# Edits to a minibinder against an Anaerolineales four helix bundle protein

The target was a four helix bundle protein from Anaerolineales.

Target sequence: MDKKAFQNRTKQLALRIIKLAEALPPGRTGDIIGRQIVRSATSVGANYRAACRAKSPADFLNKLKIVEEEADETLYWLELIVEAELLSETRLSEIISETNEIVAMTVAAIKTQKRKQK

Starting binder sequence: MNLSKKEREKLKKRYKARFLKLFERLYKKYPEDREIFSAIKSYFQKAVKAGDLEMMLDVVDILKSILEAYEEDE

Co-folded model of the target and the binder:
Amino acid sequence: MDKKAFQNRTKQLALRIIKLAEALPPGRTGDIIGRQIVRSATSVGANYRAACRAKSPADFLNKLKIVEEEADETLYWLELIVEAELLSETRLSEIISETNEIVAMTVAAIKTQKRKQK
Amino acid sequence: MNLSKKEREKLKKRYKARFLKLFERLYKKYPEDREIFSAIKSYFQKAVKAGDLEMMLDVVDILKSILEAYEEDE
């Protein structure tokens, strides 16, 4: 996996999510979900950046596991936004697809790293 | 929480100060990611304009978590 390109993808995901959070309907539900998804999406990028600077193979694997957890949580919030009808599925389809790809690529990187440590 | 207007203003000032400290450290130390920090600042300013202390604190915690990830065991 090209680390610099993936780091940029996770950064762009966070920027898109912040903009999405600002578009959520005003009110308690939109505000709660908005802060949760902004937290999880920015954590994806921050922890992948940290993974790229890992001090050991074990540290790299641990950071990737955090990236996977936060990316999966981001996907959960996106799905909840659609199911709760806070924003339309059409508006979110591309960012849901990108988030799924980030999860899948992270899972693949974890599997590759685990094989290297055998 | 049932806070007086005076207590709310004190918390608002405190959260703004905490945000600024974290933001300035991140902005100065990690210039490659200034776009992200600026977007989070815009989101924080929305919370300030709304007077939403809970959201302000949550955004402070977002910056704190980013800083911890950037500086943790590198």
């Amino acid at each position: 996996m090209d680390k610099k390109a993936f780091q940029n993808r996770t950064k762009q995901l966070a920027l898109r999510i912040i903009k999405l959070a600002e578009a959520l309907p005003p009110g308690r539900t939109g505000d709660i979900i908005g802060r949760q998804i902004v937290r999880s999406a920015t954590s994806v990028g921050a922890n992948y950046r940290a993974a790229c600077r890992a001090k050991s193979p074990a540290d790299f694997l641990n950071k990737l596991k955090i990236v996977e957890e936060e990316a999966d949580e981001t996907l959960y919030w996106l799905e909840l936004i659609v199911e709760a009808e806070l924003l339309s599925e059409t508006r979110l389809s591309e960012i849901i697809s990108e988030t799924n790809e980030i999860v899948a690529m992270t899972v693949a990187a974890i599997k590759t790293q685990k094989r290297k440590q055998k | 929480m049932n806070l007086s207007k005076k207590e709310r203003e004190k918390l608002k000032k405190r959260y703004k100060a905490r945000f600024l400290k974290l933001f300035e450290r991140l902005y100065k130390k990690y210039p490659e990611d200034r776009e992200i920090f600026s977007a989070i600042k815009s989101y924080f300013q929305k919370a300030v304009k709304a007077g939403d202390l809970e959201m302000m604190l949550d955004v402070v915690d977002i910056l704190k978590s980013i800083l911890e990830a950037y500086e943790e065991d590198e």

All structures and outcomes described here were predicted computationally, and none was measured.

## 1. Glu54 to Asp

In the Glu54 to Asp variant, predicted recognition of the target was essentially unchanged. Glu54, in binder helix 3, had no stable partner, and the shorter aspartate only grazed target Arg35. The starting design remained the parent.

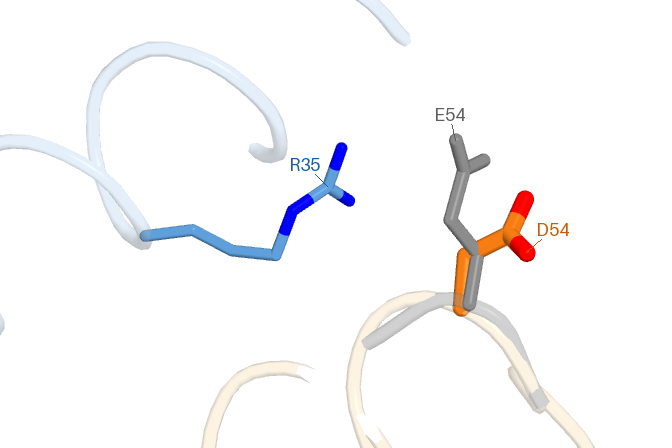
Binder Glu54 to Asp near target Arg35, with the old side chain gray, the new one orange and the target residue blue. The close-ups each come from a single predicted structure, whose polar contacts are dashed; some don't hold up in repeat predictions, and the text doesn't count them.

## 2. Lys46 to Trp

Lys46 to Trp in binder helix 2 was expected to lower affinity. The lysine had brushed target Ala21 and Glu22, whereas tryptophan brushed Asp31. Binder Tyr43 lost its hydrogen bond to the backbone of target Arg35, suggesting that the bulky ring disturbed its neighbor.

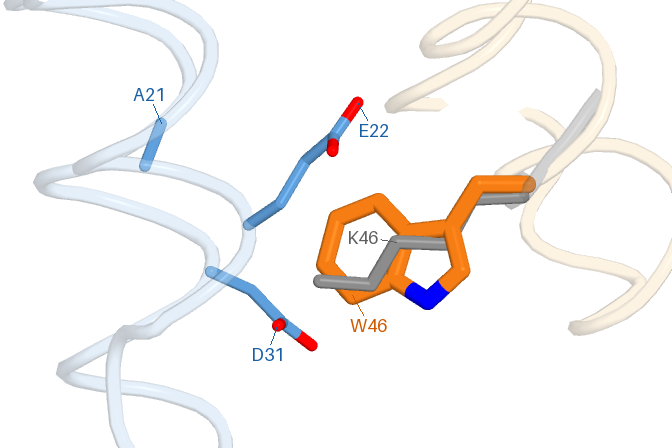
Binder Lys46 to Trp with target Ala21, Glu22 and Asp31.

## 3. Ala69 to Trp

Ala69 to Trp was flagged for a large predicted loss of affinity. The alanine, in binder helix 3, had rested against target Ala46, and the variant could not be placed reliably on the target. The indole was probably too large for the site.

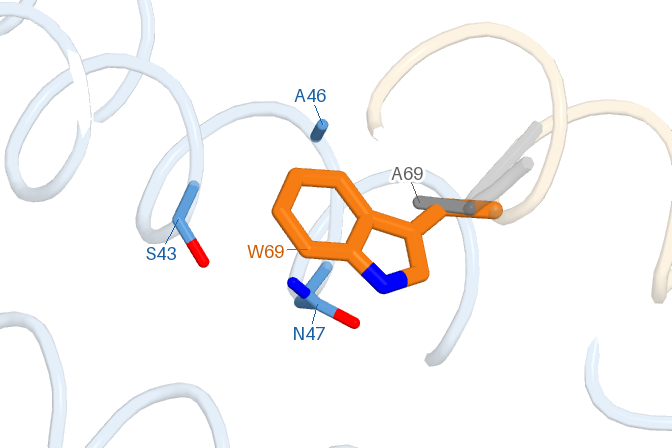
Binder Ala69 to Trp with target Ser43, Ala46 and Asn47.

## 4. Glu35 to Gln, Tyr43 to Phe, Lys46 to Arg and Ala69 to Gly

For modelled binding, these four edits were very harmful. In the parent, Glu35 met target Leu15, Tyr43 and Lys46 lay by target Ala21 and Glu22, and Ala69 met target Ala46. The variant had no dependable bound arrangement, and no single edit could be blamed.

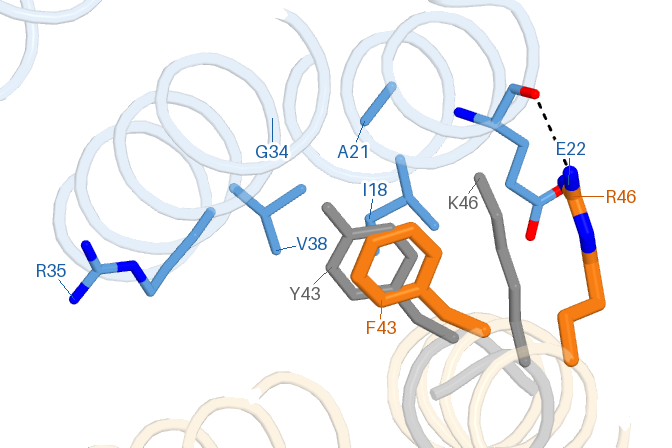
Binder Tyr43 to Phe and Lys46 to Arg with target Ala21, Glu22, Arg35 and Val38.

## 5. Glu24 to Ser, Glu32 to Asp, Tyr43 to Phe and Lys46 to Arg

On computed assessment, this combination seemed to hurt binding. The shorter Asp32, in a binder loop, lost the salt bridge to target Arg49. Phe43 in helix 2, lacking a hydroxyl, lost the hydrogen bond to target Arg35, along with packing against Glu22. Binder Arg46 now leaned on that glutamate, while position 24 stayed off the interface. Either lost polar link may have contributed.

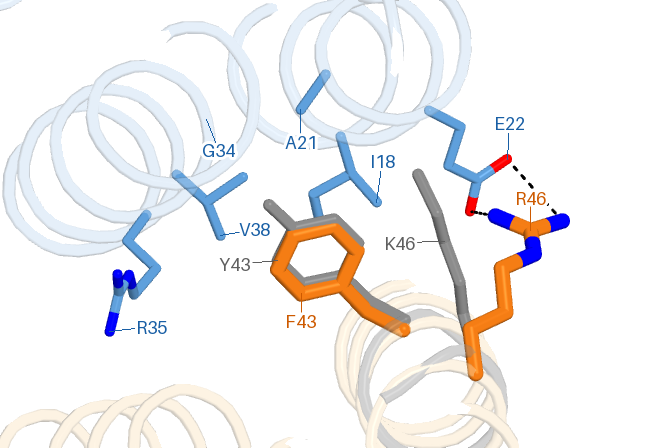
Binder Tyr43 to Phe and Lys46 to Arg beside target Ala21, Glu22, Arg35 and Val38.

## 6. Tyr30 to Lys

The predicted effect of Tyr30 to Lys was to weaken binding greatly. This binder loop tyrosine had lain against target Arg49. Lysine gave up that contact and brought a positive charge near target Arg53, probably adding repulsion.

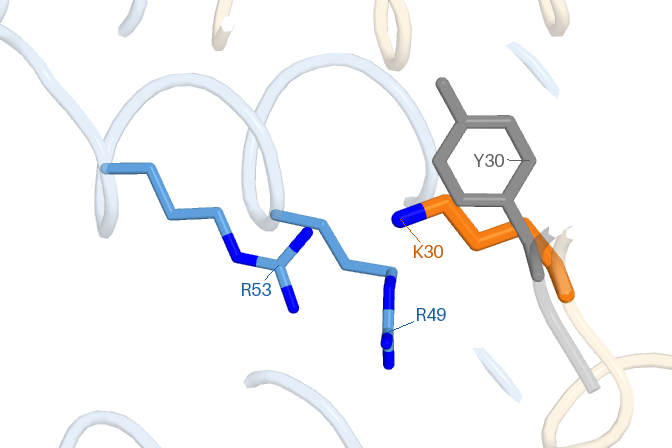
Binder Tyr30 to Lys with target Arg49 and Arg53.

## 7. Asp58 to Gln

In the Asp58 to Gln variant, predicted recognition was poorer. Glutamine, in binder helix 3, still lay against target Arg35, but a hydrogen bond replaced the salt bridge. The negative charge itself appeared to matter.

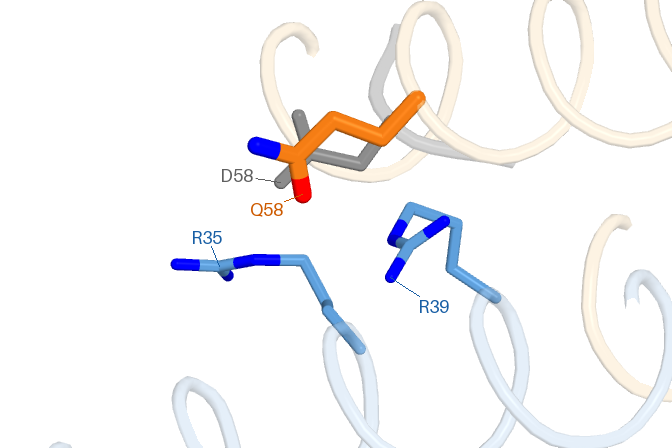
Binder Asp58 to Gln with target Arg35 and Arg39.

## 8. Glu35 to Asn, Ile36 to Lys, Tyr70 to His and Glu74 to Met

Together, these binder edits were expected to lower affinity sharply. The parent's Glu35 and Ile36 had covered target Leu15, its Tyr70 had met target Ala46 and Arg49, and its Glu74 had grazed target Lys55. No trustworthy complex emerged for the variant. Placing lysine where Ile36 had also touched target Lys11 was a plausible cause, but was not tested alone.

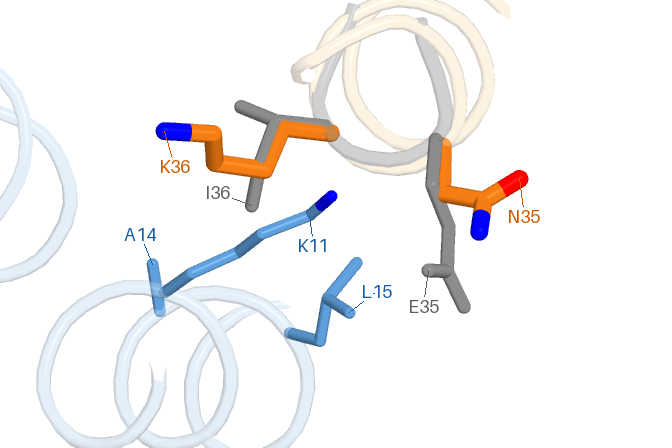
Binder Ile36 to Lys and Glu35 to Asn, overlaid on the parent's pose, with target Lys11, Ala14 and Leu15.

## 9. Ala69 to Ile

Ala69 to Ile was flagged for a large predicted gain in affinity. Isoleucine kept the contact with target Ala46 and extended to Asn47, although binder Ile66 no longer rested on Ala46. Given the tryptophan result, the site seemed to suit a medium-sized aliphatic group, which can bury more surface than alanine without crowding. This variant became the parent.

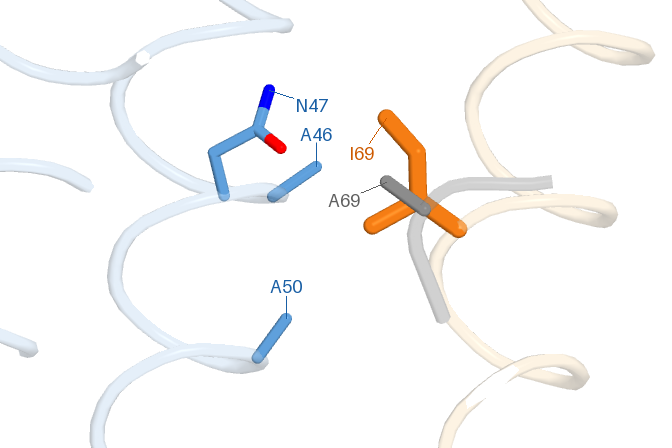
Binder Ala69 to Ile with target Ala46, Asn47 and Ala50.

## 10. Glu32 to Arg, Glu35 to Leu, Tyr43 to Phe and Glu72 to Asp

For predicted binding, this set was very harmful. Charge reversal at binder position 32 removed the salt bridge to target Arg49, and Phe43 again lacked the hydrogen bond to target Arg35. Binder Leu35 still met target Leu15, and position 72 stayed marginal. The reversal beside a basic patch was a likely contributor, though not isolated.

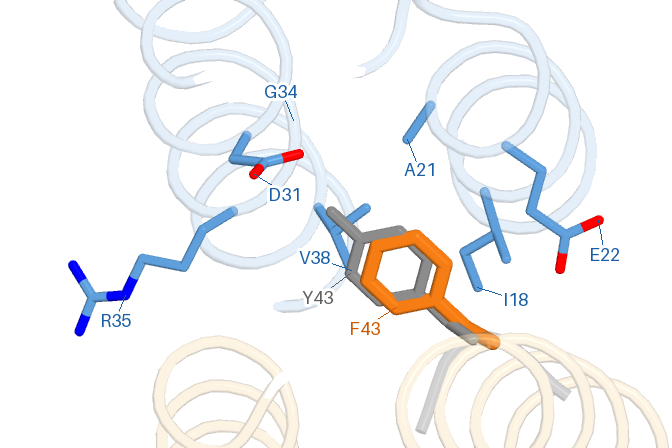
Binder Tyr43 to Phe with target Ala21, Glu22, Arg35 and Val38.

## 11. Ile36 to Leu

In the prediction, Ile36 to Leu seemed to help binding. Leucine, in binder helix 2, kept packing against target Leu15 but not Lys11, and binder Asp33 lost its salt bridge to target Arg49. These contacts did not explain the gain. The edit joined Ile69 in the new parent.

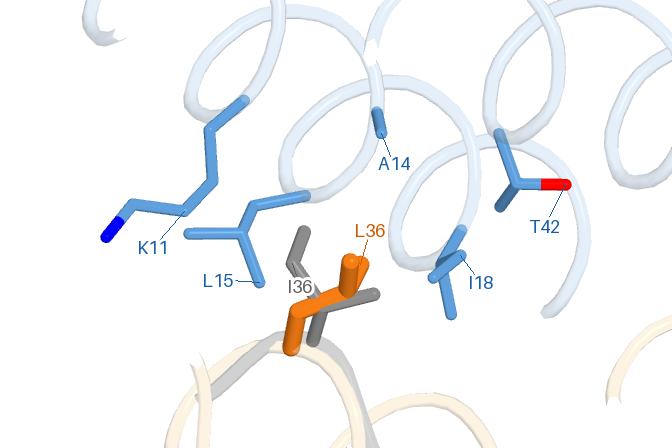
Binder Ile36 to Leu with target Lys11, Ala14, Leu15, Ile18 and Thr42.

## 12. Glu54 to Asp

On the new parent, Glu54 to Asp left computed binding much as it was. Both acids only skimmed target Arg35, so their length apparently mattered little. The edit was not kept.

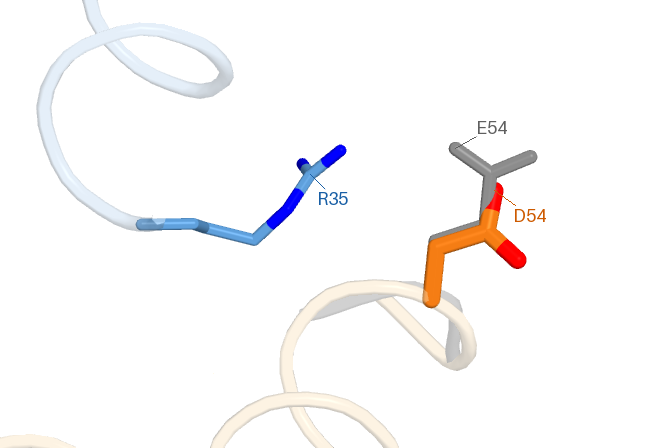
Binder Glu54 to Asp with target Arg35.

## 13. Ser65 to Glu

In the Ser65 to Glu variant, predicted recognition was about the same. The serine in binder helix 3 had no lasting contact, whereas glutamate formed a salt bridge with target Arg39 and a hydrogen bond with Ser43. It also approached target Glu70, whose like charge may have offset those gains. The parent was retained.

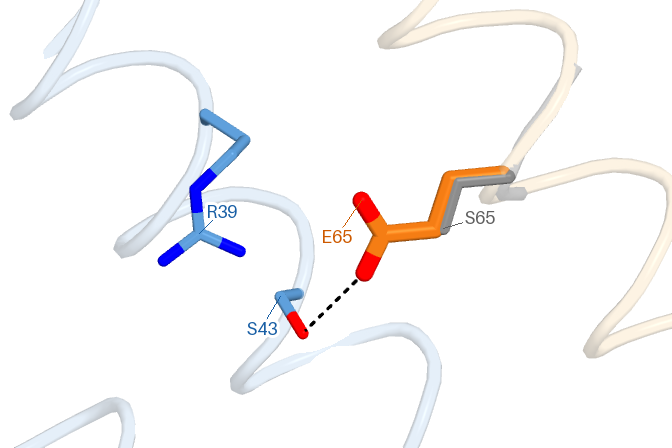
Binder Ser65 to Glu with target Arg39 and Ser43.

## 14. Tyr43 to Lys

Tyr43 to Lys in the binder was expected to lower affinity. Tyrosine had nestled among target Ala21, Glu22 and Val38 and hydrogen-bonded to the backbone of Gly34 and Arg35; lysine merely grazed Val38. Binder Ser42 and Lys46 also lost hydrogen bonds to target Glu22. New salt bridges from binder Asp33 and Lys46 apparently could not compensate.

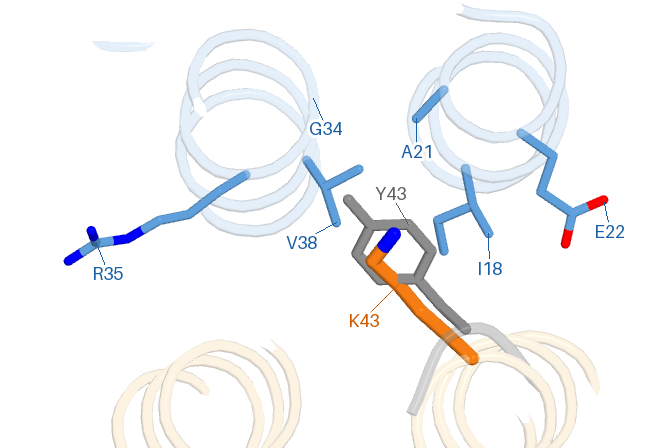
Binder Tyr43 to Lys with target Ala21, Glu22, Gly34, Arg35 and Val38.

## 15. Tyr30 to Leu

Tyr30 to Leu was flagged for a large computed loss of affinity. Leucine scarcely reached target Arg49, and among other shifts, that arginine's salt bridge passed from binder Glu32 to Asp33. Since both lysine and uncharged leucine fared badly, the site probably favored an aromatic ring, which can lie flat against a guanidinium group.

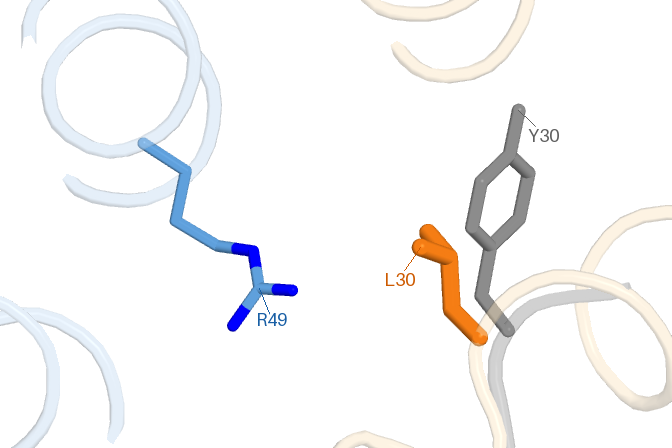
Binder Tyr30 to Leu with target Arg49.

## 16. Tyr43 to Ser

For modelled binding, Tyr43 to Ser was harmful. Serine made only glancing contact with target Ile18 and Glu22, and binder Ser42 and Lys46 again lost their hydrogen bonds to Glu22. A hydroxyl seemed insufficient without the ring's reach and surface.

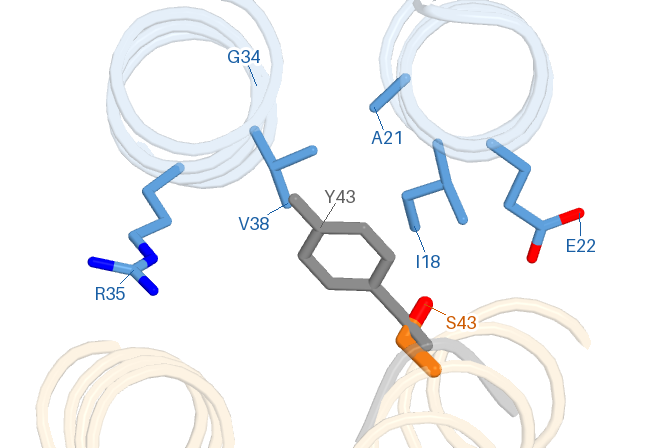
Binder Tyr43 to Ser with target Ile18, Ala21, Glu22 and Val38.

## 17. Glu32 to Asp, Leu36 to Ile, Tyr43 to Phe and Ser65 to Thr

As computed, these edits seemed to hurt binding severely. Binder Asp32 lost the salt bridge to target Arg49, although its neighbor Asp33 regained one. Phe43 kept its packing but lost the hydrogen bonds to target Gly34 and Arg35, and binder Thr65 found no stable partner. Ile36 undid an earlier gain, so several losses may have added up.

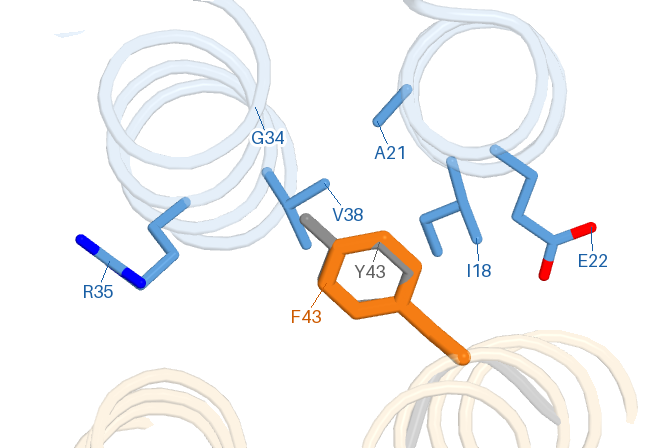
Binder Tyr43 to Phe with target Ala21, Glu22, Gly34, Arg35 and Val38.

## 18. Glu35 to Met

The predicted effect of Glu35 to Met was to weaken binding. Glutamate, in binder helix 2, had rested on target Leu15, which methionine hardly reached. Greater hydrophobicity apparently did not make up for the looser fit.

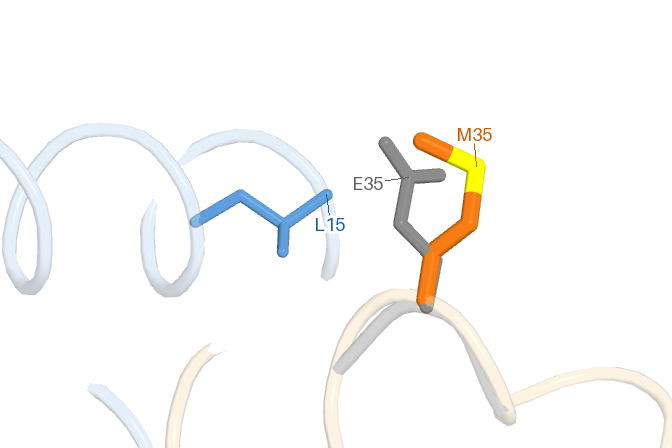
Binder Glu35 to Met with target Leu15.

## 19. Leu26 to Ala, Asp52 to Asn, Met55 to Val and Ile66 to Leu

In this variant, predicted recognition was better. In a binder loop, Asn52 replaced an acid close to target Asp31 with an amide that hydrogen-bonded to it. In binder helix 3, Val55 met target Asp31 instead of Arg35, and Leu66 settled against target Thr42, which isoleucine had only grazed. Position 26 stayed off the interface. Binder Tyr43 gained packing against target Ile18 but lost its hydrogen bond to Arg35. Relieved repulsion and closer packing were both plausible causes, and neither was isolated. All four edits were kept.

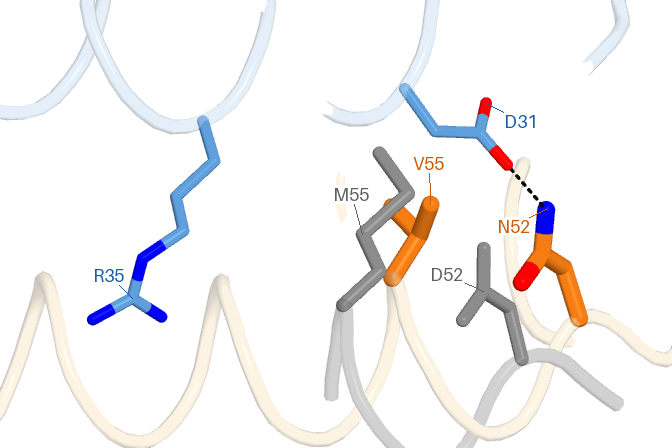
Binder Asp52 to Asn and Met55 to Val with target Asp31 and Arg35.

## Final design and target preferences

Variant 19 was the best overall, with far better predicted binding than the starting design. It carried Leu26 to Ala, Ile36 to Leu, Asp52 to Asn, Met55 to Val, Ile66 to Leu and Ala69 to Ile.

Final binder sequence: MNLSKKEREKLKKRYKARFLKLFERAYKKYPEDRELFSAIKSYFQKAVKAGNLEVMLDVVDILKSLLEIYEEDE

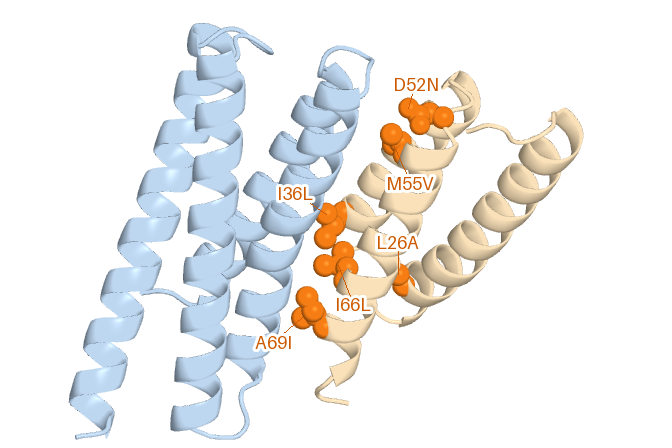
The final complex, with the target pale blue, the binder pale orange and side chains that differ from the start as orange spheres.

The predictions favored tyrosines at binder position 30, against target Arg49, and at position 43, among target Ile18, Ala21, Glu22 and Val38. Phe43 appeared only in poorer variants, but always with other edits, so the hydroxyl's value remained uncertain. Aliphatic side chains of suitable shape were also favored: leucine at binder position 36, against target Leu15, and especially isoleucine at 69, against target Ala46 and Asn47. Binder Ala39, Ile62, Leu66 and Tyr70 added packing but were not tested individually.

Acids suited the target's basic residues, with binder Asp58 facing target Arg35 and, on less direct evidence, binder Glu32 facing target Arg49. Beside target Asp31, the best design had a neutral amide at position 52. The predictions disfavored tryptophan at binder positions 46 and 69, nonaromatic replacements at 30 and 43, methionine at 35 and loss of charge at 58, while shortening the acid at 54 or adding one at 65 made little difference.